# A nanobody against a Chloroflexota nucleotidyltransferase domain protein

The nanobody covers a patch of helix and neighboring strand on its target, a nucleotidyltransferase domain-containing protein from Chloroflexota. All structures and binding effects described here are computed, and none has been measured.

Target sequence: MSAAQKQGVSADTLNKIVEKLVALASPSKIILFGSNARGEATPRSDLDILVIERELTTQHAEALRLGRALRHFMLPIDLVVVSETQFNRYRQVPGTVYYNSQKEGRVLYAQ

Starting nanobody: QVQLVESGGGLVQPGRSLRLSCAASGYTLSNSAVAWYRQAPGKQRELVASIYYGDNTEYADSVKGRFTISRDNGKNTVYLQMNSLKPEDTAVYYCNVEVIDYWGQGTQVTVSS

The two are predicted to dock like this:
Amino acid sequence: MSAAQKQGVSADTLNKIVEKLVALASPSKIILFGSNARGEATPRSDLDILVIERELTTQHAEALRLGRALRHFMLPIDLVVVSETQFNRYRQVPGTVYYNSQKEGRVLYAQ
Amino acid sequence: QVQLVESGGGLVQPGRSLRLSCAASGYTLSNSAVAWYRQAPGKQRELVASIYYGDNTEYADSVKGRFTISRDNGKNTVYLQMNSLKPEDTAVYYCNVEVIDYWGQGTQVTVSS
């Protein structure tokens, strides 16, 4: 039994999600954060994923586009999509998702 | 059952090289993010090098140009080639498969004259 199975999401499923996001967004980085990254996830926990893109015009629209594409996984995926500029600006600000993902997140992809 | 076994550590003089291996069984490493971390006595574990989907790599600033992470899918093994070793590189080195948050037992590297 893998750690990912205890968290309700298999390693194979996470790898497929990464592959899909890479194909759709060519992100500079994908970070797993939240309870799954801390090893504290339950089967009811959201799968918290930060997608960092080099350039991003409309954060909300991109998050919706990627979220729709991941719907077929049938998982409660919580996507946060940001530009590199925004991530770099706020990664040192305590209390933000950017700061917390850098401290406790697990980097699943980088370009 | 997943197993990760690190090997290749040892005692070496400064300026020498070592190659660490992280061999997996029960899990296929070829598409997964795999990272080497190290922990020196009294210090927090720190990221050294990572290899990702598509074989993209990243390195800590302290090891850039000296260490190389690579993957041999035929042997289901990830390597860390460590050149120009310094006493500051002394630590226990661990490999980690990020998607399953699974750690090997570690292998000791000691760089000392």
């Amino acid at each position: 039994m893998s750690a990912a199975q205890k968290q309700g999401v298999s390693a194979d499923t996470l790898n497929k999600i990464v592959e899909k996001l890479v194909a759709l967004a060519s992100p500079s980085k994908i970070i797993l954060f939240g309870s799954n990254a801390r090893g504290e996830a339950t089967p009811r926990s959201d799968l918290d994923i930060l997608v960092i893109e080099r350039e991003l015009t409309t954060q909300h629209a991109e998050a919706l586009r990627l979220g729709r594409a991941l719907r077929h996984f049938m998982l409660p995926i919580d996507l946060v999509v940001v530009s590199e500029t925004q991530f770099n600006r706020y990664r040192q600000v305590p209390g933000t998702v950017y700061y917390n993902s850098q401290k406790e997140g697990r980097v699943l992809y980088a370009q | 059952q997943v197993q990760l076994v690190e090997s290749g550590g040892g005692l070496v003089q400064p300026g020498r090289s070592l190659r660490l291996s992280c061999a997996a069984s029960g899990y296929t490493l070829s598409n997964s993010a795999v990272a080497w971390y190290r922990q020196a006595p009294g210090k927090q574990r720190e990221l050294v090098a990572s290899i990702y989907y598509g074989d993209n790599t990243e390195y800590a600033d302290s090891v850039k140009g000296r260490f190389t992470i690579s993957r041999d899918n035929g042997k289901n093994t990830v390597y860390l080639q460590m050149n120009s070793l310094k006493p500051e590189d002394t630590a226990v080195y661990y490999c980690n498969v990020e998607v399953i948050d699974y750690w090997g037992q570690g292998t000791q590297v000691t760089v000392s004259s």

Numbering runs sequentially along each chain, without an antibody scheme. On the target, A11, L14, N15, V18, E19 and V22 form the helical side of the site, while K29 and R106 through A110 lie in strands. Each candidate makes one swap in the working design, the best nanobody so far.

## CDR1 and CDR2 at the helix and strand

The first candidate is S32T, in CDR1, where the serine hydrogen-bonds to the target's N15. The swap is predicted to improve binding and enters the working design. Threonine keeps the bond, so the contacts alone do not explain the gain. Its branched side chain may hold the hydroxyl more steadily.

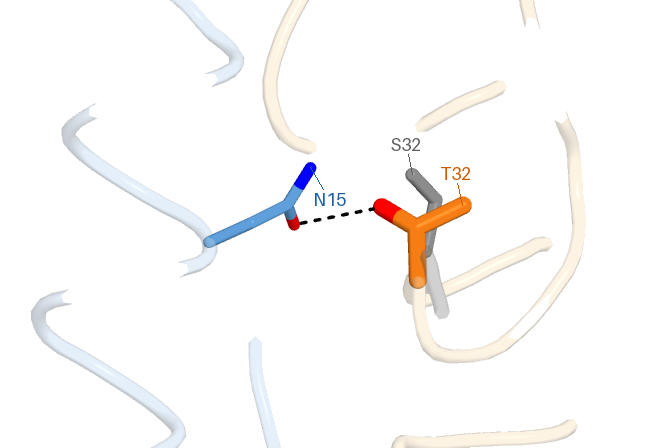
S32T beside N15, with the old side chain in gray, the new one in orange and target residues in blue. Dashes in these pictures mark polar contacts in a single prediction; the description keeps to bonds found in a majority of the models.

In CDR2, N56 hydrogen-bonds to the target's Y109 and to the backbone of A110. Changing it with N56T is predicted to impair binding, so asparagine stays. Threonine retains the A110 bond and rests against Q111 but loses Y109, perhaps because its hydroxyl lacks the amide's reach.

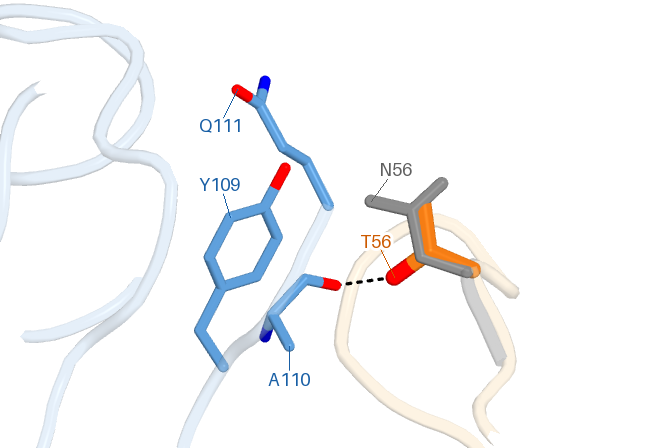
N56T with target residues Y109, A110 and Q111.

## CDR3 against A11 and R106

I100L rearranges the branching of a CDR3 side chain that lies against the target's A11. This is predicted to improve binding, and leucine is carried forward. A11 remains the partner, so the likely difference is a better fit around its small methyl group.

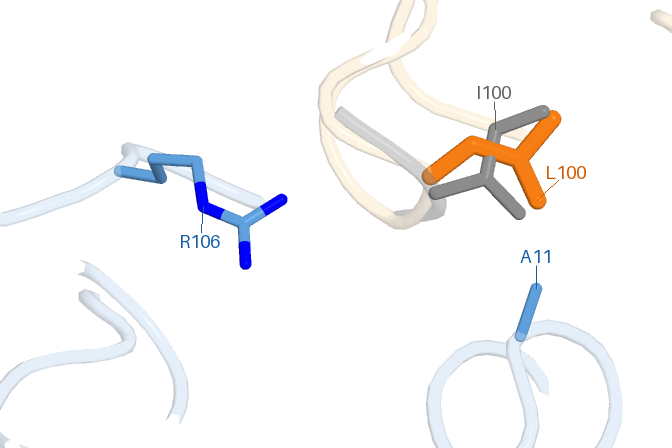
I100L with target residues A11 and R106.

Nearby, E98V replaces a glutamate that hydrogen-bonds through its backbone to the target's R106. The candidate is predicted to improve binding and becomes the working design. Valine keeps that bond and adds side-chain contact with R106. The binder's V99 also gains a backbone bond to R106, while N56 loses its bond to A110. Valine favors an extended backbone and can lie along arginine's hydrocarbon stem, and either property could help.

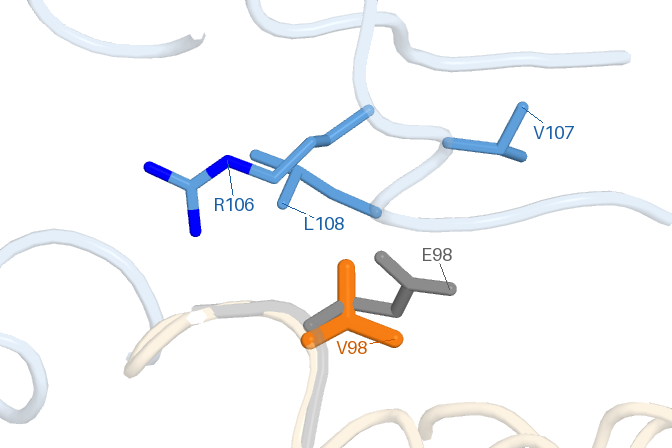
E98V with target residues R106, V107 and L108.

## CDR2 and the margins of the site

Y52 of CDR2 spreads across the target's V107, L108, Y109 and A110. Y52E, which puts an acid there, is predicted to impair binding severely and is dropped. The variant cannot be placed on the target with confidence. Losing a broad ring and bringing charge to a largely nonpolar stretch are both plausible costs.

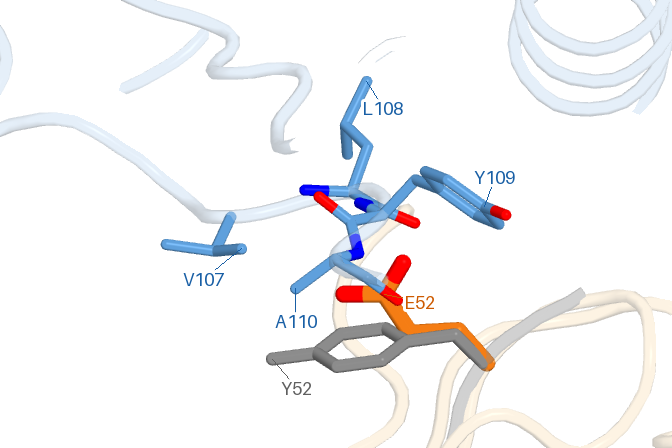
Y52E overlaid on the earlier design's pose, with target residues V107 through A110.

N56D turns the amide that bonds to the target's Y109 into a carboxylate of nearly the same shape. The swap is predicted to impair binding greatly, and N56 remains. No reliable arrangement of the complex emerges. Aspartate cannot donate a side-chain hydrogen bond and is costly to remove from water, which may explain why matching the shape is insufficient.

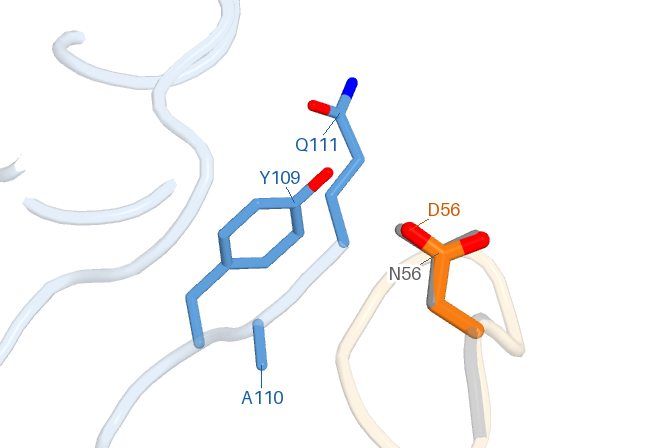
N56D superposed on the earlier design's pose, with target residues Y109, A110 and Q111.

At the end of CDR3, Y102R replaces a tyrosine that only grazes the target's M1. Binding is predicted to stay about the same, and the working design keeps tyrosine. Arginine finds no lasting partner on the target, which suggests that this position contributes little.

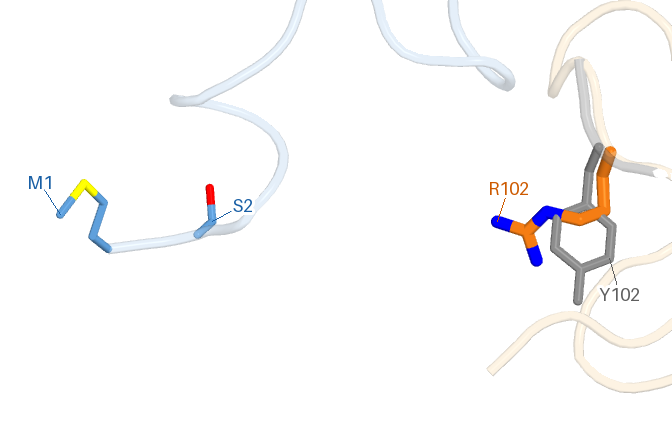
Y102R with target residues M1 and S2.

Y53S shrinks a CDR2 residue that bridges the target's helix and strand, contacting E19, V22 and Y109. The smaller residue is predicted to impair binding and is not adopted. Serine just brushes Y109 and leaves the helix contacts unfilled, the probable source of the loss. Elsewhere, the binder's N56 regains its bond to A110, while V99 loses its backbone bond to R106.

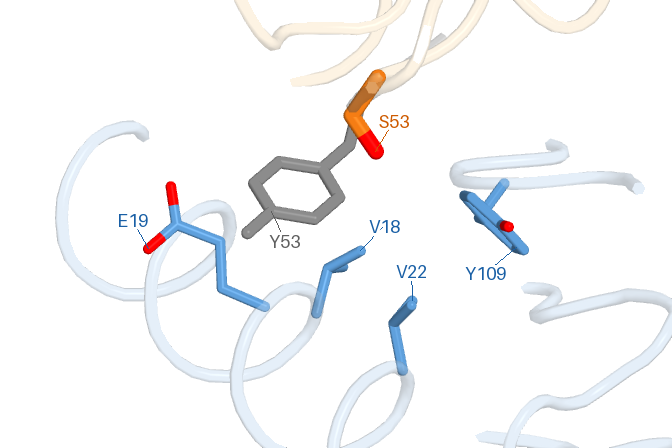
Y53S with target residues V18, E19, V22 and Y109.

In the working design, E58 of CDR2 forms a salt bridge with the target's K29. Reversing the charge with E58R is predicted to impair binding sharply, so glutamate stays. The variant's position on the target is uncertain. The swap presumably trades an attraction for repulsion between two positive side chains.

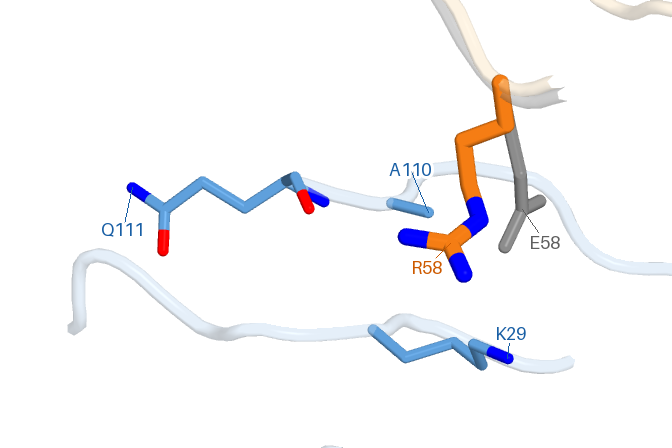
E58R laid over the earlier design's pose, with target residues K29, A110 and Q111.

## CDR3 and CDR1 around R106, A11 and N15

V98A trims the CDR3 valine that meets the target's R106 through both backbone and side chain. Alanine is predicted to impair binding, and valine is retained. The backbone bond survives, but the side-chain contact disappears. Since glutamate also lacks that contact, valine's advantage likely includes its fit against the arginine.

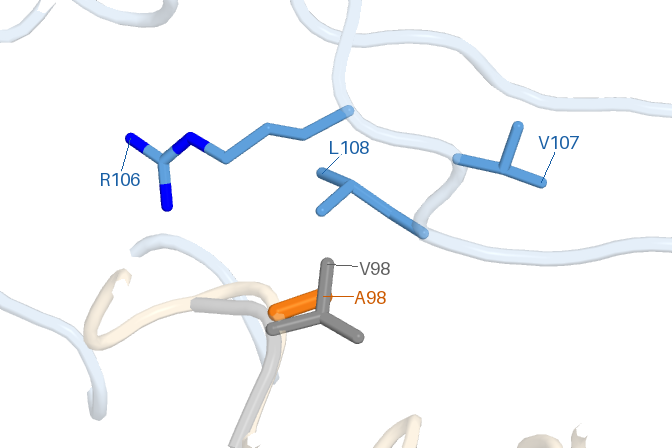
V98A with target residues R106, V107 and L108.

L100Q introduces a polar amide where the binder's leucine sits against the target's A11. It is predicted to impair binding by a wide margin and is set aside. Glutamine still touches A11, and the binder's N56 recovers its A110 bond, so the contacts do not account for the drop. An amide may give up water here without gaining a hydrogen bond in return.

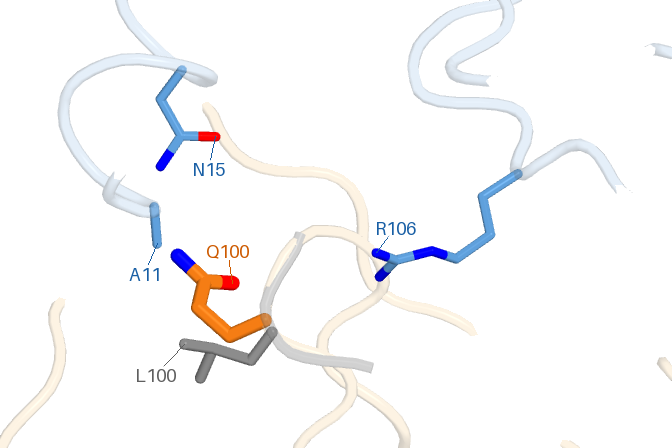
L100Q with target residues A11, N15 and R106.

Back in CDR1, T32N exchanges the hydroxyl that bonds to the target's N15 for an amide. This candidate is predicted to impair binding heavily, leaving threonine in place. The modelled complex is too uncertain to assign contacts. Asparagine can form hydrogen bonds, but its polar atoms sit farther from the backbone and may not suit the spacing.

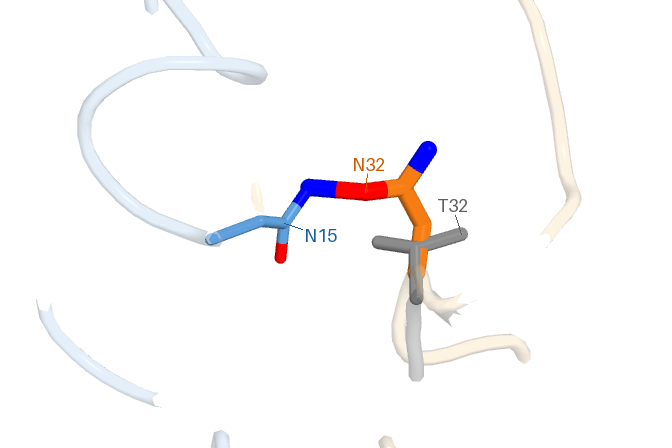
T32N beside the target's N15.

T32Y keeps a hydroxyl at the same N15-facing position but mounts it on an aromatic ring. Tyrosine is predicted to impair binding severely and is not kept. Again, no dependable binding geometry appears. Serine and threonine both make the bond, so the site seems to call for a small residue with its hydroxyl close to the backbone.

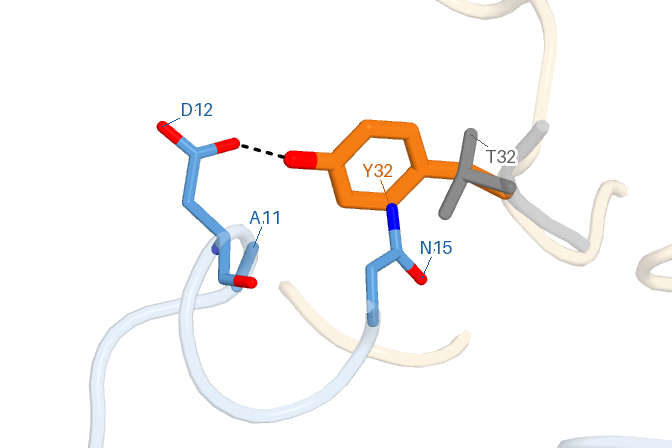
T32Y with target residues A11, D12 and N15.

## The strand surface and the A11 patch

Y52L substitutes a branched aliphatic group for the binder's ring over target residues V107 through A110. The change is predicted to impair binding greatly, and tyrosine stays. The nanobody has no well-defined placement. Leucine is uncharged and hydrophobic, which suggests that the trouble with glutamate here goes beyond charge.

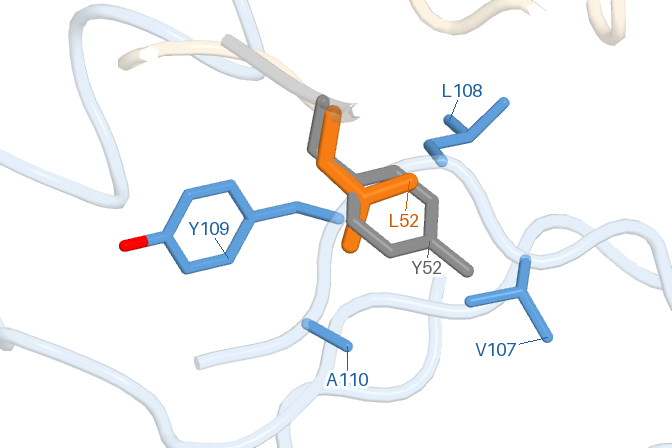
Y52L overlaid on the earlier design's pose, with target residues V107 through A110.

L100E places a negative charge on the CDR3 residue that contacts the target's A11. It is predicted to impair binding sharply, so leucine remains. The nanobody shifts on the target, glutamate holds no consistent contact, and the binder's V99 loses its backbone bond to R106. Taken with glutamine, isoleucine and leucine, this points to a preference for a nonpolar side chain.

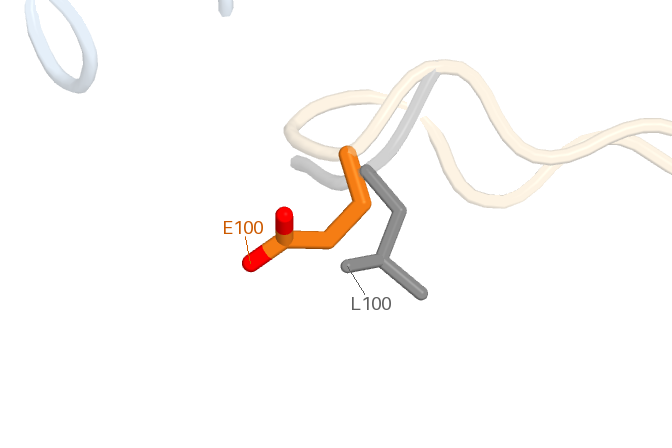
L100E with the old binder laid onto the new pose and no target residue close enough to be drawn.

With Y52M, a long, flexible side chain replaces the CDR2 tyrosine lying along the target's V107 through A110. Methionine is predicted to impair binding heavily and is dropped. No trustworthy model of the complex results. Its length and hydrophobicity apparently cannot stand in for a flat, rigid ring.

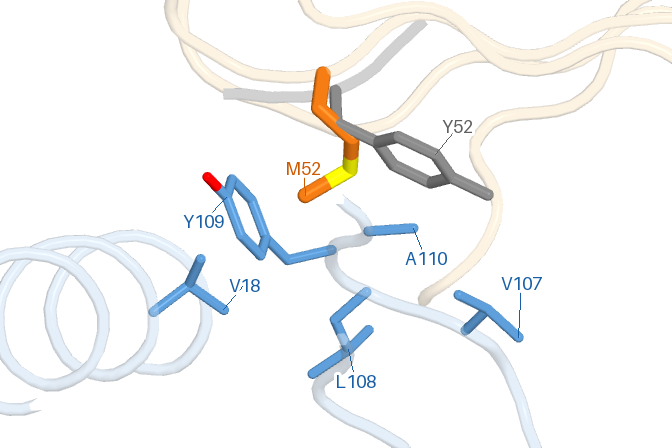
Y52M superposed on the earlier design's pose, with target residues V18 and V107 through A110.

Y52D puts a short acid in place of that same strand-covering tyrosine. This swap is predicted to impair binding severely, and the working design is unchanged. The variant's placement is again unresolved. All the replacements tried here lack both the ring and its hydroxyl, so lost surface coverage is a likely cause, though a role for the hydroxyl cannot be excluded.

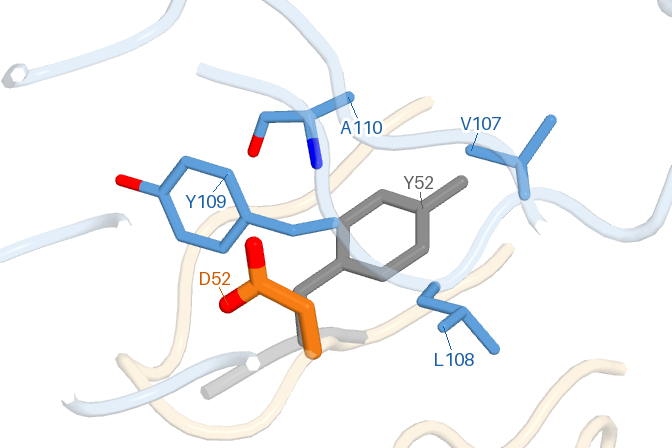
Y52D laid over the earlier design's pose, with target residues V107 through A110.

## The complete interface

The best design carries S32T, E98V and I100L. Together they are predicted to improve binding greatly over the starting nanobody, with moderate confidence in the modelled interface.

Final nanobody: QVQLVESGGGLVQPGRSLRLSCAASGYTLSNTAVAWYRQAPGKQRELVASIYYGDNTEYADSVKGRFTISRDNGKNTVYLQMNSLKPEDTAVYYCNVVVLDYWGQGTQVTVSS

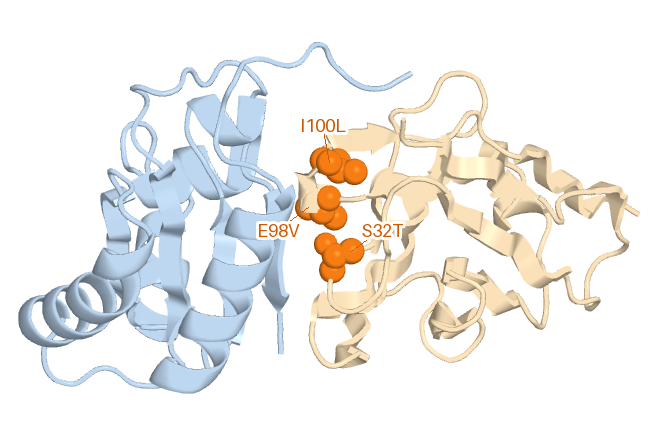
The whole final complex, with the target in pale blue, the binder in pale orange and the side chains that differ from the start as orange spheres.

## What this target wants from a binder

Along the target's strand, the predictions favor tyrosine at binder position 52, covering V107 through A110, and another at 53, reaching from Y109 to E19 and V22 on the helix. They also favor a neutral amide at 56 for the target's Y109 and an acid at 58 for its K29.

On the helix, the target's N15 is best served by a small hydroxyl residue at binder position 32, preferably threonine, and A11 by a nonpolar residue at 100, preferably leucine. Valine at 98 supplies both a backbone bond and side-chain contact to the target's R106. The binder's Y27, A33, V99 and D101 also contact the target, but their preferences are untested. Position 102 appears peripheral.

The predictions argue against replacing the ring at binder position 52 with an aliphatic or acidic group, shrinking 53 or 98, or putting a larger residue at 32. They also disfavor threonine or aspartate at 56, a positive charge at 58, and a polar or charged side chain at 100.